# Nanobody edits against a bacterial glutaredoxin family protein

Target (bacterial glutaredoxin family protein): MQQGNERVVVYGADWCGVTTGTLRHLDQIGVPYDYVDVDQDAAASQWVKDQNKGKELKPTLDIEGEVLSAPRDYMLDDALKRHGILA

Starting binder (nanobody, VHH): QVQLVESGGGLVQAGGSLRLSCTASGYDVGKNIMAWYRQAPGKERELVAAILHHGGTTYADSVKGRFTISRDNTKNTVSLQMDSLKPEDTAVYYCNAYSVGRRRRRNENFWGQGTQVTVSS

Predicted starting complex, target first:
Amino acid sequence: MQQGNERVVVYGADWCGVTTGTLRHLDQIGVPYDYVDVDQDAAASQWVKDQNKGKELKPTLDIEGEVLSAPRDYMLDDALKRHGILA
Amino acid sequence: QVQLVESGGGLVQAGGSLRLSCTASGYDVGKNIMAWYRQAPGKERELVAAILHHGGTTYADSVKGRFTISRDNTKNTVSLQMDSLKPEDTAVYYCNAYSVGRRRRRNENFWGQGTQVTVSS
């Protein structure tokens, strides 16, 4: 059974272009991630809302406890560097 | 094979406390999203509390400040401490595990059988 164990977790939805764009970026830079579809899990949806003043912003990323809401690629890369995930 | 077994339900007076426990087998509680849901007769099942694999927690507004979810990775258990119980908390409580997977292909839900909590006035 596959279980979540990646340093980066992406919360989003398959229909969301910003989500899929962020997933594509992570793939391009070789950073592995866990993906959680907030349409399939009410707990994940609520947690994302808690991080964003009640709004389900997609994607929302958790990088070893640092939460980023719909970050632009350069903001995401900077965070990954701060956590030692990206050189 | 994944199994989730709840325990700790029962009858309690309003203002009292109960602690629910969910023990998982075939499934790592520390690597997935674990949650408690509840369902009262004639109502839809609703989220009560969850603990995400990275340790973040969330609670329904109706239980904030009264309920606490926690996880023990050594015993592979998730617990719900329920304090200041009200008759409105009466329901069957279900342990839920949502499989966190890489690349979106392994997301499954598992449910326990449920444990009854009854809060009398």

The starting binder spans several parts of the target. CDR1 meets the N-terminal residues M1, Q3 and G4. CDR2 lies between the strand residues V9, Y11 and D62 and a helix carrying A43, Q46, W47 and D50. CDR3 runs along the strand from D34 to V36 and reaches Q40 and D41 in the following loop.

All structures and binding effects here are computed by a model, not measured. Numbering is sequential along each chain rather than by an antibody scheme. Each round edits the binder and is compared with the parent sequence, the best design up to that point.

## Round 1: R103G

R103G ranks worse than the starting sequence. This CDR3 arginine only grazes target Y33, and the glycine grazes Y33 and Y35. So small a change in contacts does not explain the result, though glycine may make the loop more flexible. The edit is dropped.

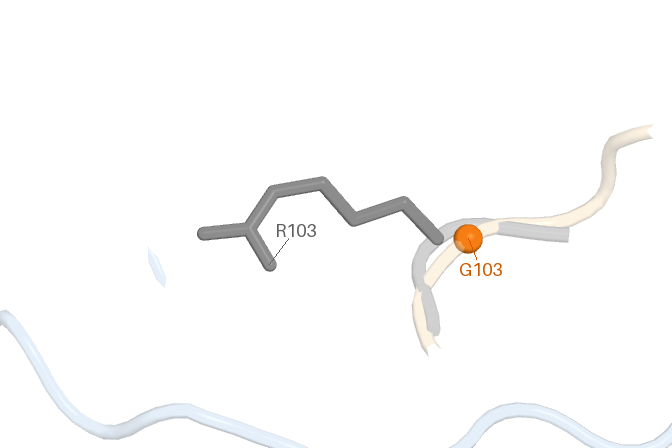
R103G, with no target residue near enough to draw; close-ups show the old side chain in gray, the new one in orange and target residues in blue. Here and below, any dashes link polar atoms that lie close in one sampled model; only those that persist from model to model count as bonds in the text.

## Round 2: I33R

I33R is predicted to improve binding. In CDR1, the isoleucine rests against target V36, whereas the longer, positively charged arginine forms a salt bridge with target D41. Binder G26, Y27 and K31 also gain contacts with the target's N-terminal loop. The charge pair probably helps outweigh the packing lost at target V36 and A43, and R33 enters the parent sequence.

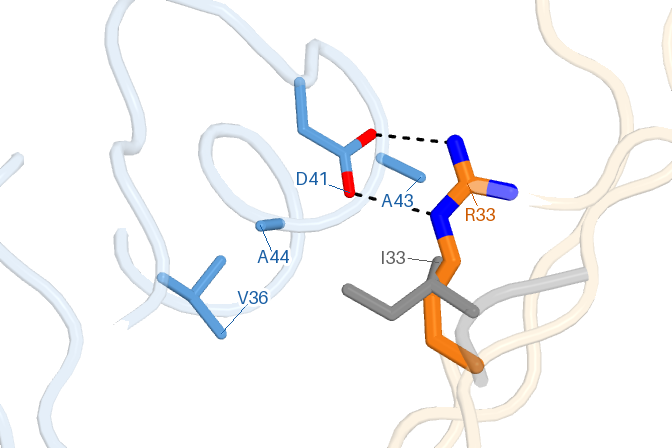
I33R with target V36, D41, A43 and A44.

## Round 3: L52F

With L52F, predicted affinity falls sharply. The CDR2 leucine fits against target Y11, A44 and W47, and phenylalanine keeps all three while adding A43. Nearby, however, binder H54 loses its packing on target V8 and V9. The rigid ring may be too bulky for this spot, shifting the loop even as it touches more residues. L52 stays.

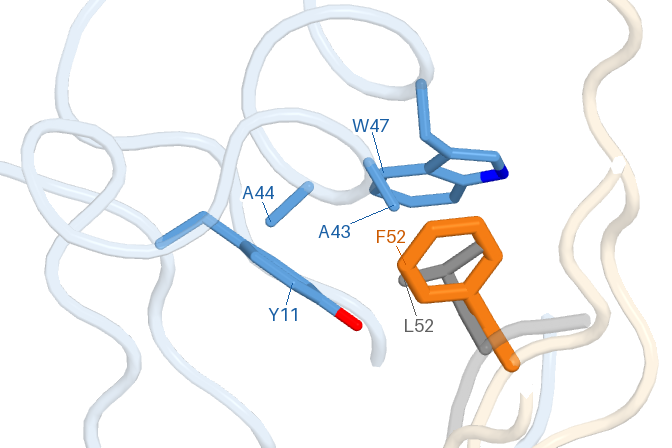
L52F with target Y11, A43, A44 and W47.

## Round 4: R103G

R103G, now made alongside R33, ranks far worse. In this parent sequence the arginine lies against target L23 and Y35, while glycine makes no lasting contact. Binder K31, L52 and H54 each lose a contact too. The arginine has more packing to give up than in round 1, which may explain the larger penalty. The edit is not kept.

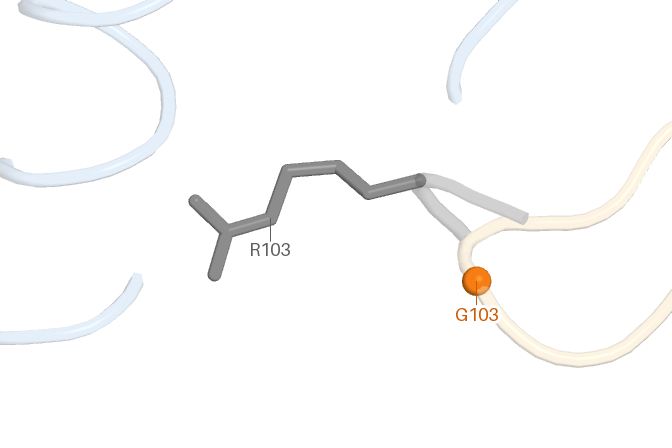
R103G, with the old binder overlaid on the new pose and no target residue near enough to draw.

## Round 5: Y98H

Y98H makes the design more likely to bind, by the model. At this CDR3 position, both tyrosine and histidine hydrogen-bond to the backbone of target Q40 and pack against Q40 and D41. The contacts therefore do not account for the gain, although the smaller polar ring may fit this loop more comfortably. H98 is carried forward.

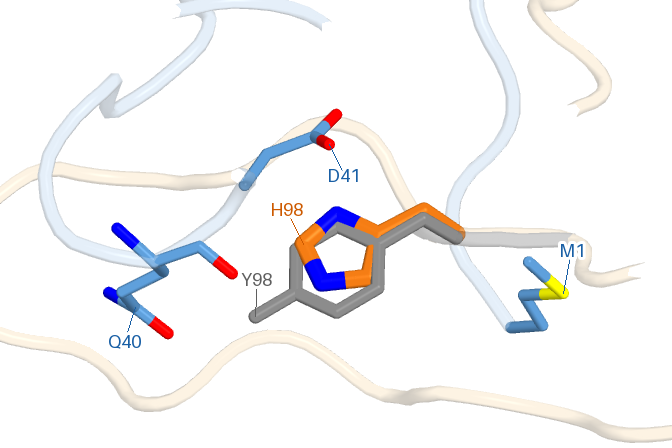
Y98H with target M1, Q40 and D41.

## Round 6: H54F and R103G

Together, H54F and R103G rank better. In CDR2, phenylalanine gives up the histidine's hydrogen bonds to target D62 and the backbone of E6 and E64, and instead packs against R7, V9, D62 and E64.

In CDR3, removing the arginine costs a hydrogen bond to target T20 and packing on L23 and Y35, leaving a glycine that just brushes D14. This time binder R102 takes over the L23 and Y35 contacts, which may compensate. The round cannot separate the two edits, and both join the parent sequence.

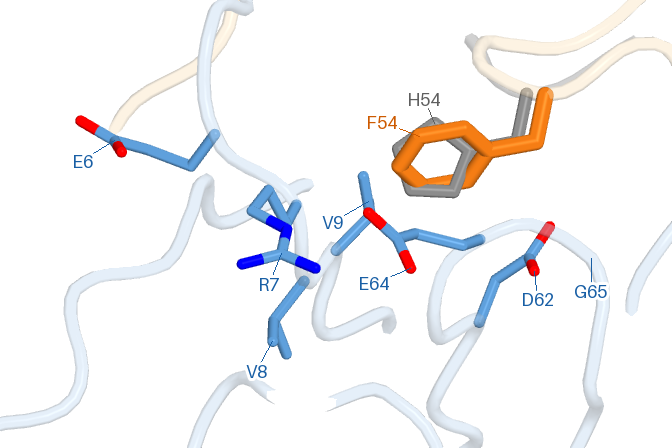
H54F with target residues including R7, V9, D62 and E64.

## Round 7: G56S and H98F

G56S with H98F is predicted to impair binding severely. In CDR2, serine turns the glycine's slight contact with target W47 into packing and a hydrogen bond. Phenylalanine at 98 still lies against target Q40 and D41, but its nonpolar ring cannot hydrogen-bond to the Q40 backbone. That loss is a plausible cause, as is strain from replacing a loop glycine. Neither edit is retained.

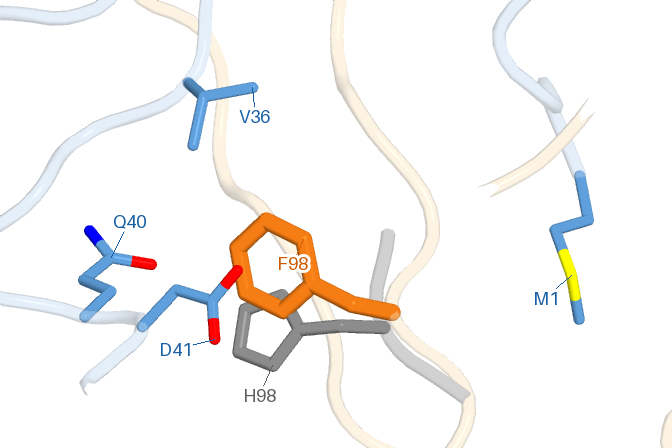
H98F with target M1, V36, Q40 and D41.

## Round 8: F54V and G56D

The pair F54V and G56D ranks far worse. The model cannot place this binder reliably, so there are no new contacts to interpret. Valine may be too short to cover the target patch that F54 occupies, and aspartate adds a negative charge beside target W47, on a helix that also carries D50. Either could contribute, and both are discarded.

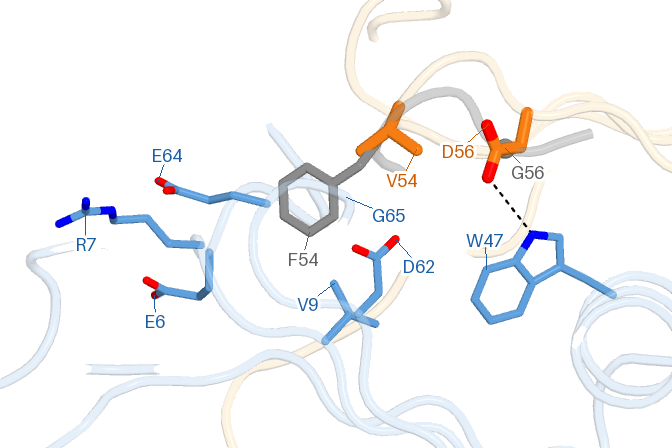
F54V and G56D with target residues including R7, V9, W47, D62 and E64.

## Round 9: L52H and H53L

Predicted affinity drops steeply with L52H and H53L. Histidine at 52 keeps target W47 and gains A43 but loses Y11. Leucine at 53 still packs on target V9 but cannot make the hydrogen bond to Y11. Binder T58 also loses target W47 and D50. Swapping the polar and nonpolar side chains appears to unseat CDR2, though neither edit can be blamed alone. The parent sequence stands.

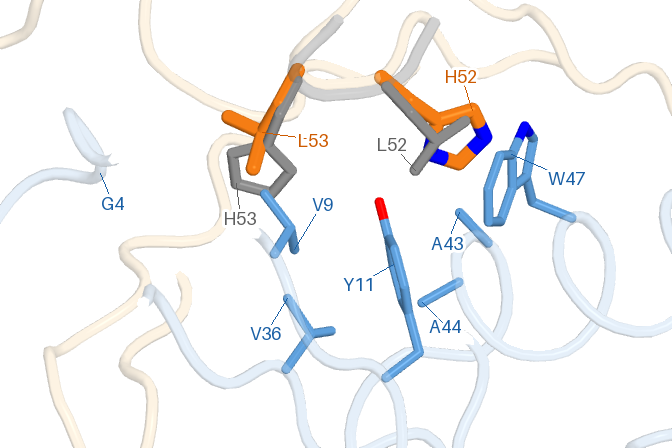
L52H and H53L with target residues including V9, Y11, A43 and W47.

## Round 10: D28Y

D28Y leaves the design much less likely to bind, by the model. The backbone of this CDR1 aspartate hydrogen-bonds to target Q3, while the tyrosine has no stable contact. Binder N32 loses its packing on Q3, and binder V100 and H98 lose hydrogen bonds to target Q2 and Q40. Since D28 makes its contact through the backbone, the large ring probably acts by changing the loop's shape or position. D28 is kept.

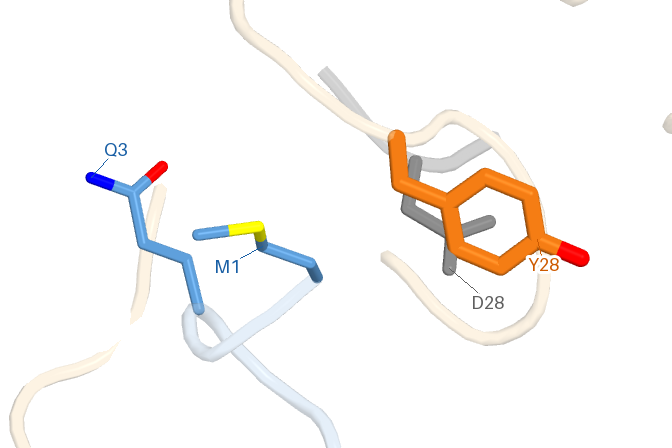
D28Y with target M1 and Q3.

## Round 11: F54L and G103H

F54L with G103H ranks about the same as the parent sequence. Leucine keeps the packing on target V9 and D62 but gives up R7 and E64. Histidine at 103 finds no lasting partner. Unless the two effects cancel, a smaller hydrophobic side chain appears adequate at 54. Neither edit is adopted.

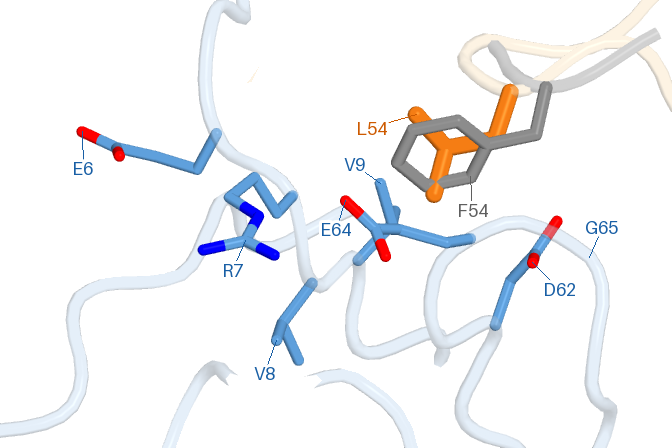
F54L with target residues including R7, V9, D62 and E64.

## Round 12: G101V and G103K

G101V and G103K together are predicted to impair binding. Valine preserves the backbone-to-backbone hydrogen bond from position 101 to target Y35 and adds packing there, while the lysine makes no stable contact. Between them, binder R102 loses its hold on target L23 and Y35. Replacing both flanking glycines may deny it the necessary loop shape, so the added contact could come at a neighbor's expense. Both glycines stay.

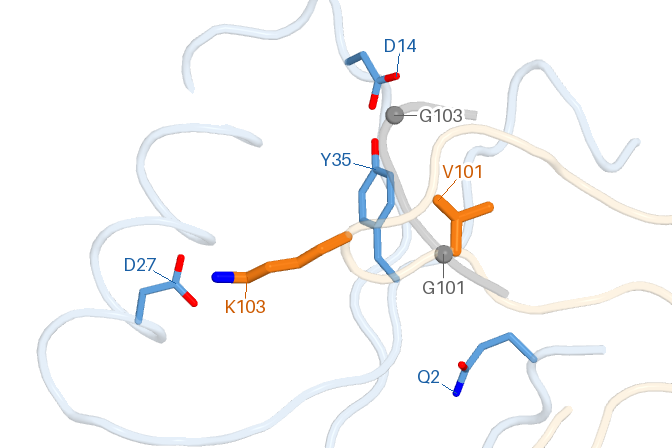
G101V and G103K with target Q2, D14, D27 and Y35.

## Round 13: R105K and N109T

Predicted affinity is essentially unchanged by R105K and N109T. Neither arginine nor lysine at 105 holds a contact with the target. Threonine at 109 loses only a glancing touch on target M1, which binder E108 now packs against. These mild substitutions lie at the margin of the CDR3 interface and are not carried forward.

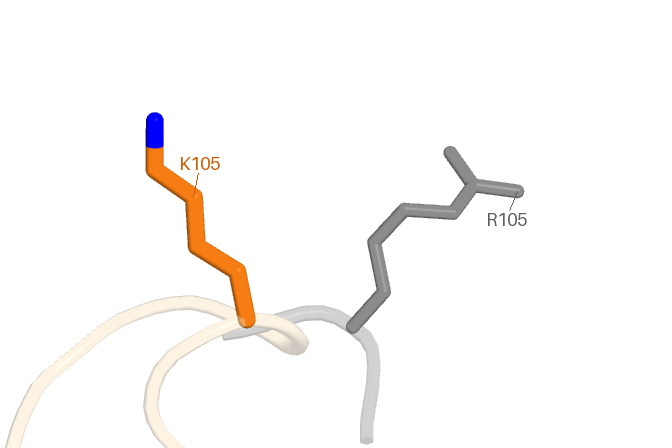
R105K, with the old binder overlaid on the new pose and no target residue near enough to draw.

## Round 14: N109Y

N109Y ranks far worse. Where asparagine just brushes target M1, tyrosine reaches target D41, packing against it and forming a hydrogen bond. Binder H98 meanwhile loses both its D41 packing and its bond to the target Q40 backbone. The tyrosine seems to compete for a place that H98 already fills well, and the edit is dropped.

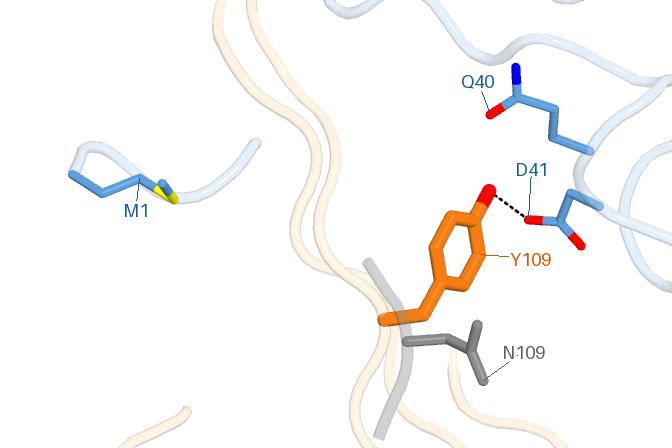
N109Y with target M1, Q40 and D41.

## Round 15: H53W and H98N

By the model, H53W with H98N is less likely to bind. Tryptophan spreads over target V9, Y11 and V36 but lacks the histidine's hydrogen bond to Y11, and binder L52 loses its Y11 packing. Asparagine at 98 keeps the bond to the target Q40 backbone and adds one to D41, but no longer packs on Q40. Crowding around Y11 or a looser fit at Q40 could be responsible. Both histidines remain.

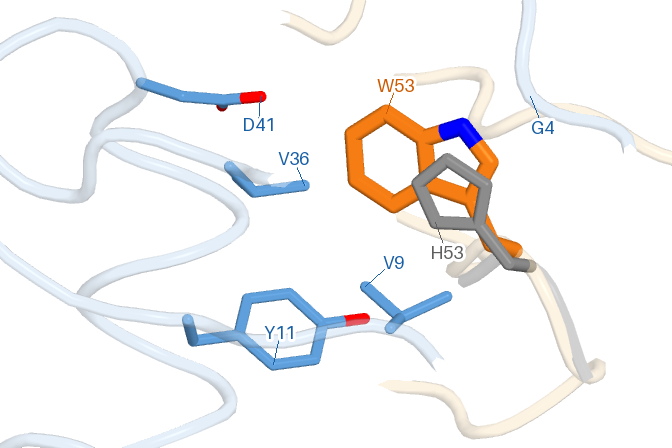
H53W with target G4, V9, Y11, V36 and D41.

## Round 16: Y59T

Y59T has little effect on predicted binding. The CDR2 tyrosine only skims target D50, and threonine makes no steady contact. The ring apparently contributes little to the interface, and the parent sequence keeps Y59.

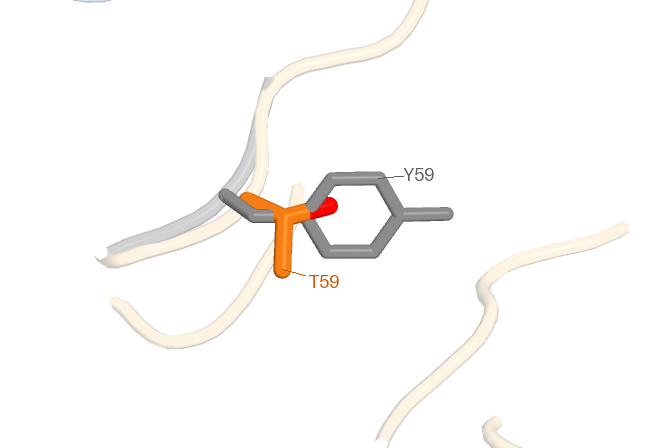
Y59T, with no target residue near enough to draw.

## Round 17: R105E

R105E ranks level with the parent sequence. Neither side chain engages the target steadily. Tolerance of a full charge reversal, along with round 13, suggests that position 105 matters little to the interface. R105 is retained.

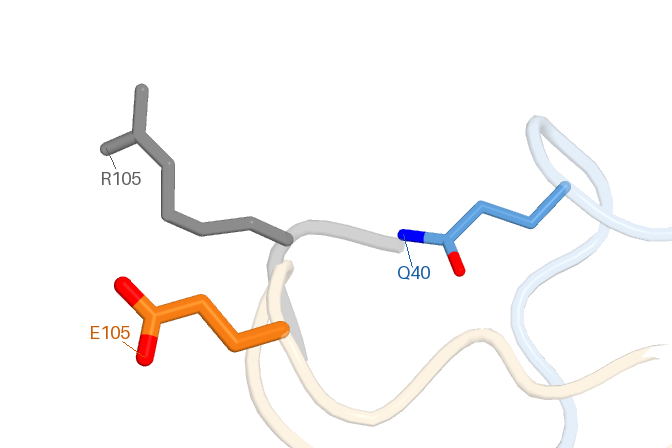
R105E with target Q40.

## Round 18: F54H

F54H leaves predicted affinity about where it is. Histidine packs on target R7, V8, V9 and D62, and restores hydrogen bonds to D62 and the backbone of E6 and E64. Polar bonding and hydrophobic packing seem to serve about equally here, and F54 stays.

This variant differs from the round 5 design only by R103G, so the glycine probably supplies much of the gain in round 6. Its penalties in rounds 1 and 4 both come with Y98 present, suggesting that its effect depends on the rest of CDR3.

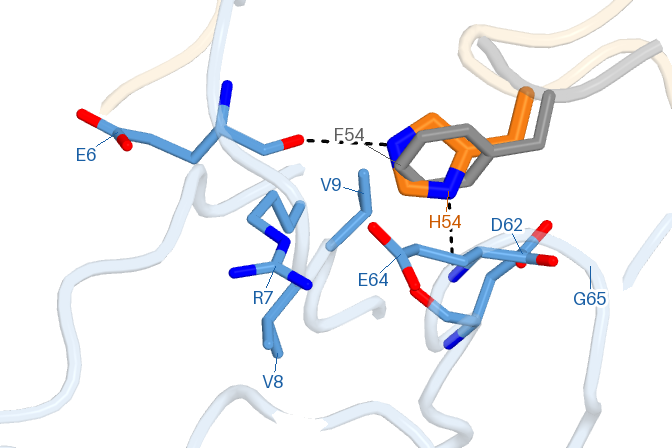
F54H with target residues including E6, R7, V8, V9, D62 and E64.

## Best design

The best design comes from round 6 and carries I33R, H54F, Y98H and R103G. It ranks far better than the start, and the model is confident in its interface.

Final binder: QVQLVESGGGLVQAGGSLRLSCTASGYDVGKNRMAWYRQAPGKERELVAAILHFGGTTYADSVKGRFTISRDNTKNTVSLQMDSLKPEDTAVYYCNAHSVGRGRRRNENFWGQGTQVTVSS

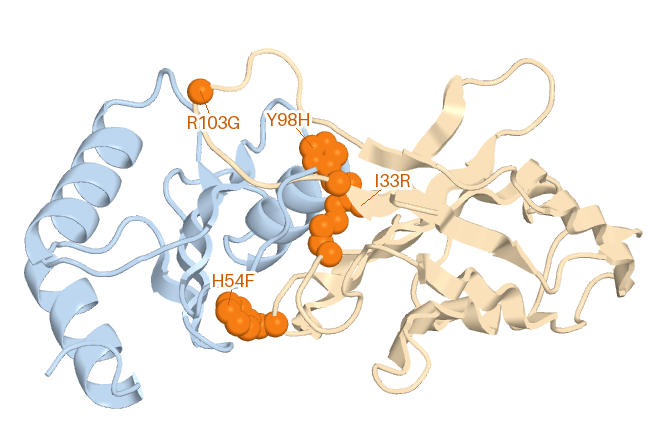
The whole final complex, with the target in pale blue, the binder in pale orange and side chains that differ from the start as orange spheres.

## What the target wants from a binder

At the target's Q40–D41 loop, the predictions favor a positive side chain at binder position 33 to pair with D41, and a compact polar ring at 98 that hydrogen-bonds to the Q40 backbone.

In CDR2, they favor leucine at 52 against target Y11 and W47, histidine at 53 bonding to Y11, and T58 bonding to target D50. Position 54 covers target V9 and D62 and accepts phenylalanine, histidine and probably leucine.

Elsewhere, the modelled interface relies heavily on the binder's backbone: G26 and D28 bond to target Q3, V100 to Q2 and G101 to Y35. With H98 present, glycines at 101 and 103 appear to suit R102 as it packs on target L23 and Y35. Positions 59 and 105 tolerate the changes tried.

The predictions argue against large aromatic side chains at 28, 52 and 109. Replacing G56 or H53 also looks risky, although those edits are tested only in pairs. Above all, they disfavor adding a contact that displaces a neighbor's existing one.